Client: My target is an ankyrin repeat-containing protein from Moumouvirus, possibly just one domain of it: MINEYEFKKYLVDAIRIDNINSAIELIKKHKYYNVALDTSIKENYIMLVKYLIINKYCSIDDAIIISLENLQMEIFSYLKKFVTDLKPLLNVVILNNNADSIIQIMEKIQDPYNFFY

My starting design is a nanobody of 118 residues: QVQLVESGGGLVQPGGSLRLSCAASGFTFSKYVMNWYRQVPGQGLEWVTSISIEGNSIYADSVKGRFTVSRDNPKSTVSLQMNSLKPEDTGVYYCMAENLVRPYDEHWGQGTQVTVSS

Co-folded model of the target and the binder:
Amino acid sequence: MINEYEFKKYLVDAIRIDNINSAIELIKKHKYYNVALDTSIKENYIMLVKYLIINKYCSIDDAIIISLENLQMEIFSYLKKFVTDLKPLLNVVILNNNADSIIQIMEKIQDPYNFFY
Amino acid sequence: QVQLVESGGGLVQPGGSLRLSCAASGFTFSKYVMNWYRQVPGQGLEWVTSISIEGNSIYADSVKGRFTVSRDNPKSTVSLQMNSLKPEDTGVYYCMAENLVRPYDEHWGQGTQVTVSS
Repeated sequence: MINEYEFKKYLVDAIRIDNINSAIELIKKHKYYNVALDTSIKENYIMLVKYLIINKYCSIDDAIIISLENLQMEIFSYLKKFVTDLKPLLNVVILNNNADSIIQIMEKIQDPYNFFY
Repeated sequence: QVQLVESGGGLVQPGGSLRLSCAASGFTFSKYVMNWYRQVPGQGLEWVTSISIEGNSIYADSVKGRFTVSRDNPKSTVSLQMNSLKPEDTGVYYCMAENLVRPYDEHWGQGTQVTVSS
């Protein structure tokens, strides 16, 4: 049994060598689903995000919020197909972030192909 | 050669049912997430449902409670049971296989027409 810090470390290693089978085995064995979701989104590893969401291990709402807060627009674009109304989630993002971050997030929502500047 | 072949489409009256099937060959079916998409006239491609390699399924809000996806790994098939059909369900239905091990490894079927009309 490994703790969340060790789990995250091994999961990041698996993601960075693109070994999704090892990543999935780590998740199945240790079941730190929320750590796995946060890590996968921050590492921009959409295939593992898909795994977690399709198998119902993680909240779609949480995944959308994390994606927006980390400017992961490819992942956000995938996730938004599962929800009918984004307003409550955008409200959560607005309430929990500073003005500079909110401006950046809202600019990316309107122009998702502008990843720099 | 990778192949996905949809079948079971047709003309049905509102409130009716259809069962679509997608036969797969040329790849290890049990390692692929299977999806149904539809092309509705005048609208873009719309995701309908996904079923994981472990058999867990998720549905678009517009079809929840009416559609059921299932897979048969020994037969390399995915099926879509469509009940209580509405005119807005009219479209070309595509199955799509995606591999979680290889990013952007997607395979698409040719589609089957579903028409819901009086």

How does it sit on the target?

Consultant: The prediction finds no reliable placement for it. All structures and outcomes here are computed, and none is confirmed by experiment. Residues are numbered sequentially along each chain, without a special antibody convention.

Client: What does Ser52Lys/Glu54Tyr/Leu100Trp do to the nanobody?

Consultant: This mutant is inferior by the score. It puts larger side chains at two CDR2 positions and one in CDR3. Neither it nor the start has a dependable pose, so no contact explains the drop.

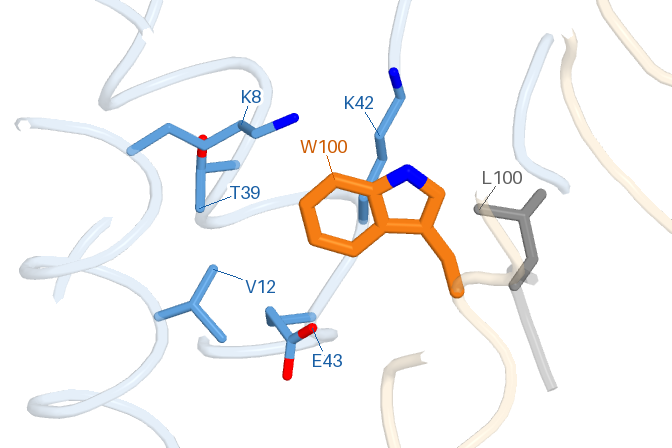
Leu100Trp near target Lys8, Val12, Thr39, Lys42 and Glu43, with the old binder laid onto the new pose; close-ups show old side chains gray, new ones orange and target residues blue. Only one of the repeated predictions is pictured each time, with dashes for its possible hydrogen bonds; the text follows the consensus of the predictions, so the two can differ.

Client: And Glu54Asp/Asn99Tyr/Leu100Ile?

Consultant: The predicted effect is negative. Two mutations are conservative, while Asn99Tyr adds a ring to CDR3. Placement remains uncertain, and the three cannot be judged separately.

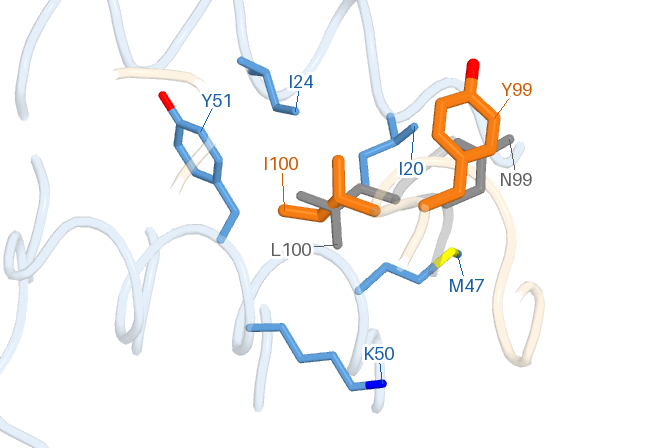
Leu100Ile and Asn99Tyr with target Ile20, Ile24, Met47, Lys50 and Tyr51.

Client: What about Ser52Leu/Glu54Gln/Ile58Lys, all in CDR2?

Consultant: By the score, it is inferior to the start. The loop loses a negative charge and gains a positive one, but without a settled pose I cannot tie that to any target residue.

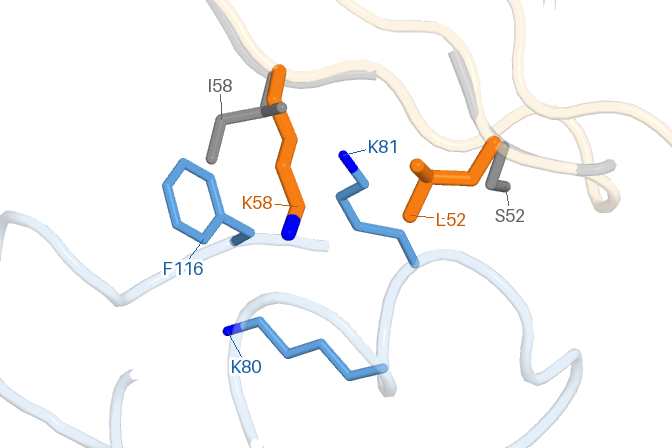
Ile58Lys and Ser52Leu near target Lys80, Lys81 and Phe116, with the old binder laid onto the new pose.

Client: How does Ile53Thr fare?

Consultant: The predicted effect is positive, making this the best design so far. The nanobody now has a defined pose, with CDR2 against target residues 54 to 56 and CDR3 near target Met47 and Lys50. Thr53 itself makes no consistent contact, so contacts do not explain the gain. The smaller, polar side chain may act through the shape of CDR2.

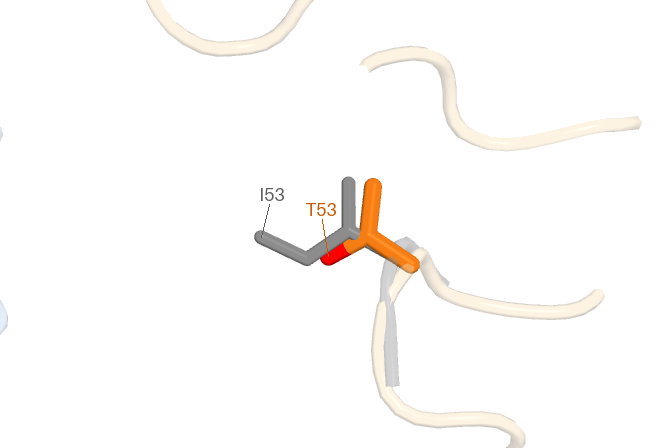
Ile53Thr, with no target residue close enough to be drawn.

Client: Keeping Thr53, what happens with Glu98Tyr/Asn99Arg/Tyr104Phe in CDR3?

Consultant: That mutant is far inferior by the score. Before the mutations, binder Glu98 forms a salt bridge with target Lys50, while Asn99 and Tyr104 only graze target Met47 and Glu74, respectively. Afterwards the pose is unreliable. Losing the charge pair and putting a positive arginine next door is a plausible cause, though no mutation is isolated.

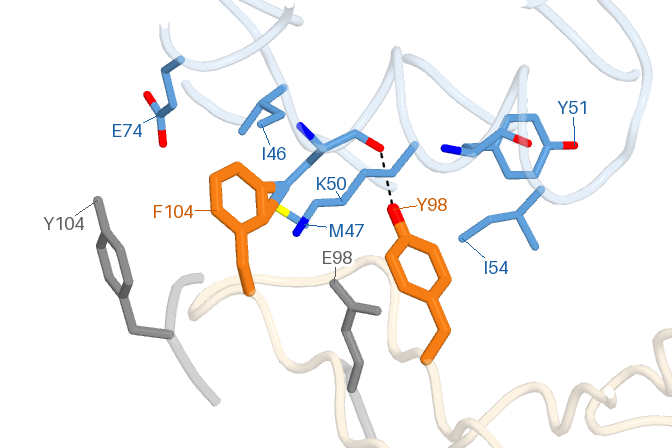
Glu98Tyr and Tyr104Phe with target Ile46, Met47, Lys50, Tyr51, Ile54 and Glu74.

Client: What about Ile58Phe alone?

Consultant: It has a large negative predicted effect. Binder Ile58 in CDR2 rests against target Ile54, Lys56 and Phe82, and with phenylalanine no dependable pose remains. Both side chains are hydrophobic, so I infer that shape matters: a broad, rigid ring may not fit where an aliphatic chain does.

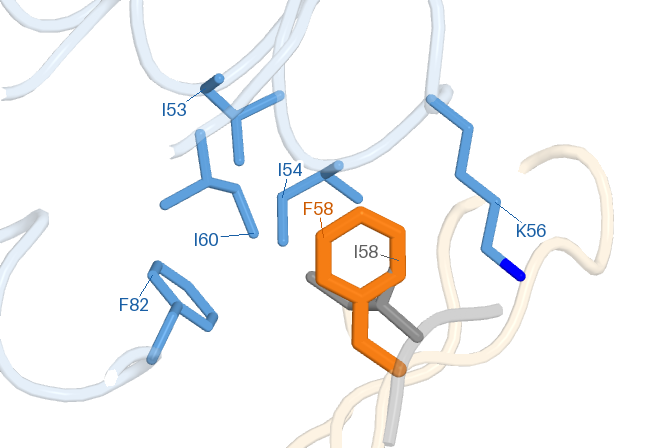
Ile58Phe with target Ile53, Ile54, Lys56, Ile60 and Phe82.

Client: And its neighbor, Ser57Asn?

Consultant: The score is essentially unchanged, so Ser57 stays. Either residue makes a backbone hydrogen bond to target Lys56. A main-chain bond need not depend on the side chain, which probably explains the tolerance.

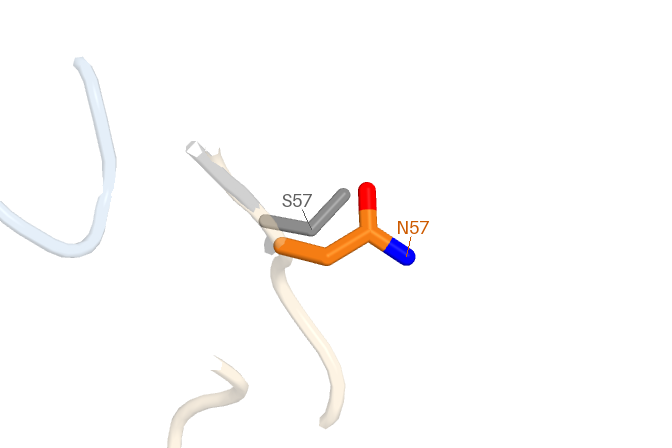
Ser57Asn, with no target residue close enough to be drawn.

Client: What does Ser52Phe do?

Consultant: By the score, it is far inferior to the best design so far. Binder Ser52 hydrogen-bonds to target Asn55, whereas the mutant cannot be placed reliably. Phenylalanine removes the hydroxyl and adds considerable bulk, and either could disturb the close approach of CDR2.

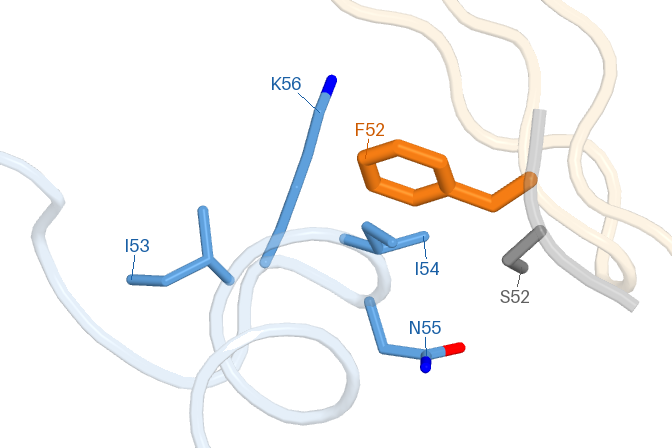
Ser52Phe with target Ile53, Ile54, Asn55 and Lys56.

Client: How about Ser57Thr/Ile58Arg/Arg102Lys?

Consultant: The predicted effect is strongly negative. Beforehand, binder Ser57 has its backbone bond, Ile58 its hydrophobic contacts and Arg102 a glancing contact with target Met47. The mutant has no trustworthy pose. I suspect Arg58, which would bring positive charge into a largely nonpolar patch beside target Lys56, but the other mutations may contribute.

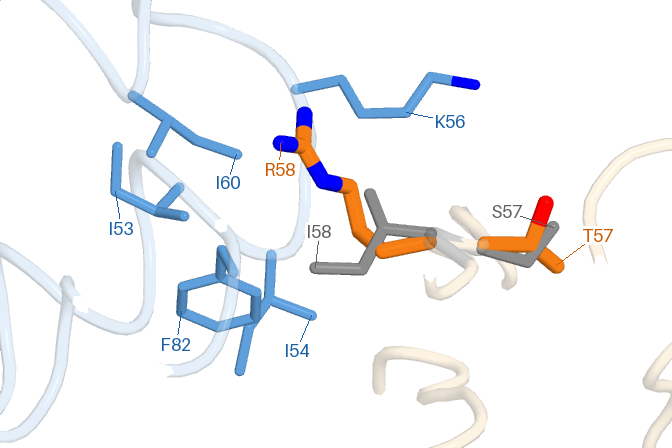
Ile58Arg and Ser57Thr with target Ile53, Ile54, Lys56, Ile60 and Phe82, the mutant laid onto the earlier design's pose.

Client: And Ser57Gly/Ile58Asp/Pro103Gly?

Consultant: It is inferior by the score. The nanobody adopts a different pose, where Asp58 lies against target Lys81 and forms a salt bridge with it, replacing the contacts of Ile58. Neither glycine keeps a consistent contact, so the bond from position 57 to target Lys56 and the light touch of Pro103 on target Met47 disappear. One new charge pair apparently does not repay those losses.

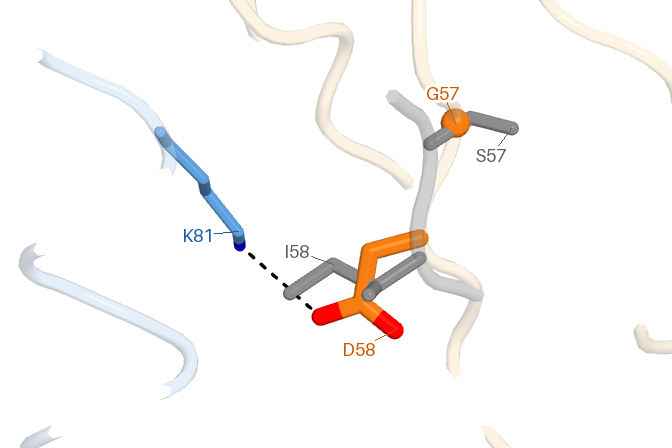
Ile58Asp and Ser57Gly near target Lys81, with the old binder laid onto the new pose.

Client: What comes of Asn56Ser/Ser57Asn/Val101Phe?

Consultant: This mutant is superior by the score and becomes the best design so far. In CDR3, Val101 reaches only target Ile20, while Phe101 also covers Asn21 and Ile24, plausibly burying more hydrophobic helix surface. In CDR2, Ser56 stays against target Asn55 but trades the hydrogen bond Asn56 makes there for one to the backbone of target Ile54. Asn57 keeps the backbone bond to target Lys56. Since Ser57Asn alone is neutral, the gain probably comes from Ser56, Phe101 or both.

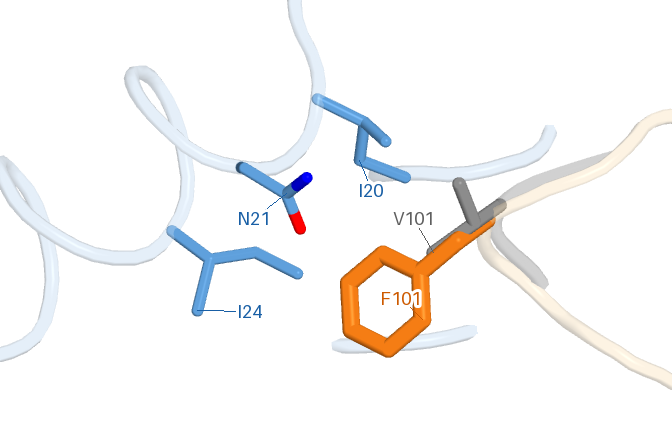
Val101Phe with target Ile20, Asn21 and Ile24.

Client: On that background, what about Leu100Lys/Phe101Thr/Pro103Leu?

Consultant: The predicted effect is negative, and large. In the parent, binder Leu100 lies against target Lys50 and Tyr51, Phe101 against Ile20, Asn21 and Ile24, and Pro103 against Met47. The mutant has no settled pose. Removing the ring and placing a lysine near target Lys50 could both hurt, but their shares are unknown.

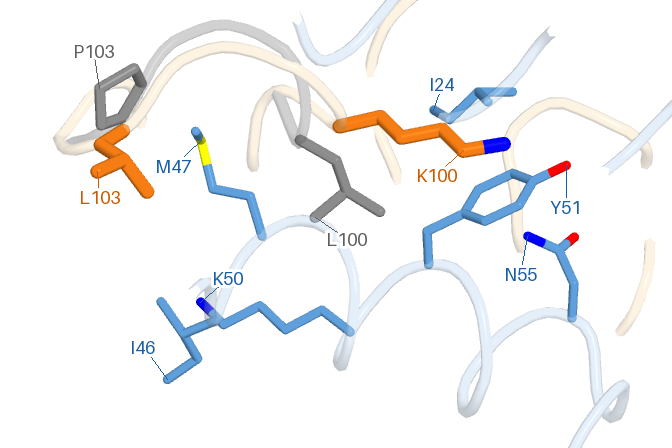
Pro103Leu and Leu100Lys with target Ile24, Ile46, Met47, Lys50, Tyr51 and Asn55, the mutant laid onto the earlier design's pose.

Client: And Leu100Ala by itself?

Consultant: By the score it is superior, and Ala100 is carried forward. Alanine gives up the packing against target Lys50 and Tyr51 and only brushes Ile20 and Met47. A hydrogen bond from framework Asp61 to target Thr84 also goes. These losses do not explain an improvement; perhaps a smaller residue lets CDR3 settle with less strain.

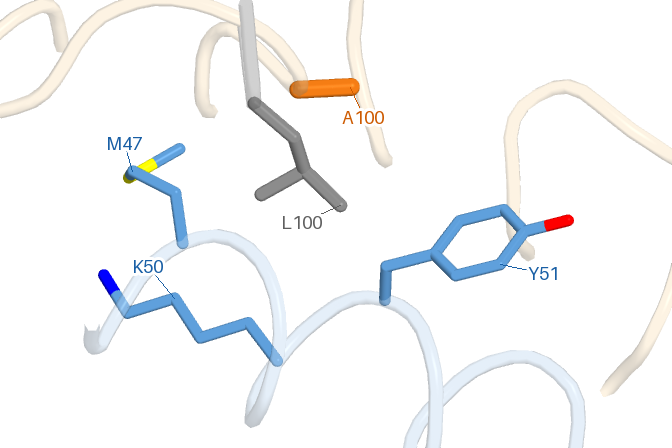
Leu100Ala with target Met47, Lys50 and Tyr51.

Client: What does Ile58Leu/Pro103Glu/Tyr104Gly add?

Consultant: Its predicted effect is positive, so all three mutations join the best design so far. Leu58 keeps the contacts with target Ile54, Lys56 and Phe82 and adds Ile53. Binder Ser50 and Ser52 now press on target Ile54, and the bond from Asp61 to target Thr84 returns. In CDR3, Glu103 retains the contact with target Met47 but sits near the like-charged Glu74, while Gly104 loses the hydrogen bond Tyr104 makes to that glutamate in the parent. Snugger CDR2 packing may outweigh those apparent costs, though no single mutation can take the credit.

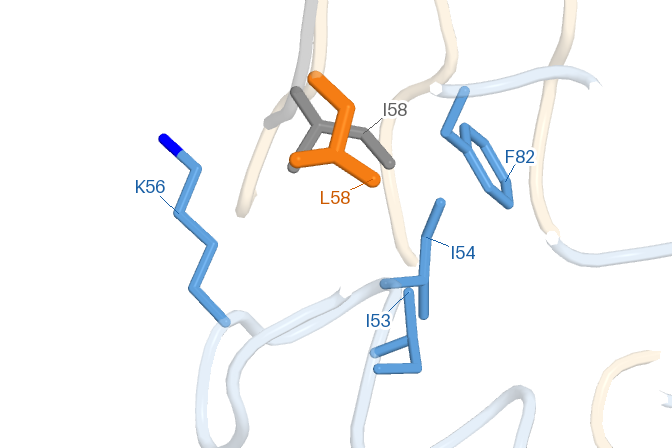
Ile58Leu with target Ile53, Ile54, Lys56 and Phe82.

Client: How does Glu54Met compare with that?

Consultant: It is far inferior by the score. Binder Glu54 forms a salt bridge with target Lys28 and hydrogen bonds with Tyr51 and Tyr57. With methionine, the pose becomes unreliable. Its side chain is similar in length but uncharged and poor at hydrogen bonding, suggesting that the carboxylate anchors CDR2.

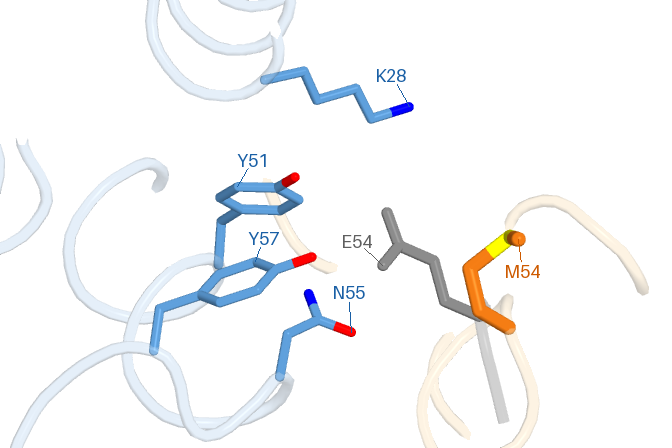
Glu54Met with target Lys28, Tyr51, Asn55 and Tyr57, the mutant laid onto the earlier design's pose.

Client: And Ser56Asp?

Consultant: Here the predicted effect is negative, so Ser56 stays. Asp56 still rests on target Asn55 but loses the hydrogen bond to the backbone of target Ile54. Binder Glu54 also loses its bonds to both target tyrosines. Unlike serine or asparagine, aspartate normally cannot donate a side-chain hydrogen bond, and its charge may push Glu54 out of position.

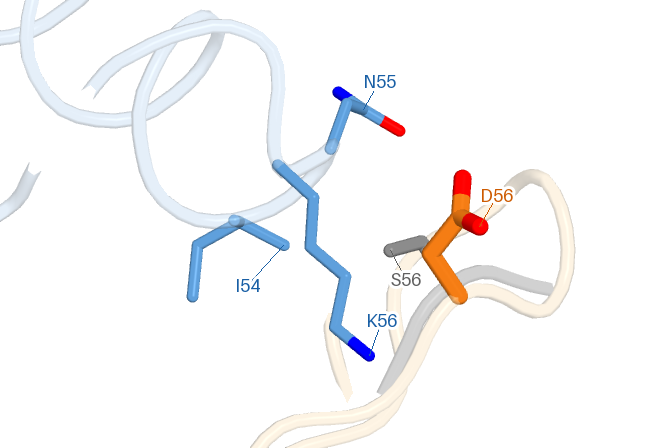
Ser56Asp with target Ile54, Asn55 and Lys56.

Client: Which design is best overall?

Consultant: The one carrying Ile53Thr/Asn56Ser/Ser57Asn/Ile58Leu/Leu100Ala/Val101Phe/Pro103Glu/Tyr104Gly. It is far superior to the start by the score, and its interface is predicted with confidence.

Its sequence is: QVQLVESGGGLVQPGGSLRLSCAASGFTFSKYVMNWYRQVPGQGLEWVTSISTEGSNLYADSVKGRFTVSRDNPKSTVSLQMNSLKPEDTGVYYCMAENAFREGDEHWGQGTQVTVSS

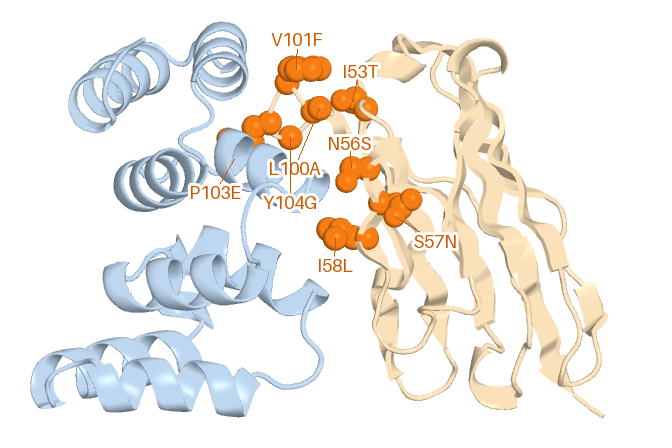
The whole final complex, with the target pale blue, the binder pale orange and side chains that differ from the start as orange spheres.

Client: So what does this target want from a binder?

Consultant: The predictions favor a closely fitted CDR2. Binder position 54 suits a glutamate facing target Lys28, Tyr51 and Tyr57. Positions 52 and 56 suit small hydrogen-bonding residues such as serine, beside target Ile54 and Asn55. Position 58 suits leucine or isoleucine against target Ile54, Lys56 and Phe82. Position 57 accepts serine or asparagine, and threonine is favored over isoleucine at 53 despite making no lasting contact.

In CDR3, the favored design has an acid at 98 for target Lys50, a small residue at 100, and phenylalanine at 101 over target Ile20 and Ile24, although 98 and 101 are never varied alone. Unmutated residues complete the modelled interface: binder Val33 and Ser50 meet target Ile54, Trp47 lies on Lys81 and Phe82, and Tyr37 and Asp61 hydrogen-bond to Lys81 and Thr84, respectively.

The predictions argue against a bulky ring at 52 or 58, losing the carboxylate at 54, and aspartate at 56. Less certainly, because the evidence comes from combined mutations, they disfavor a charge at 58 and added positive charge near target Lys50.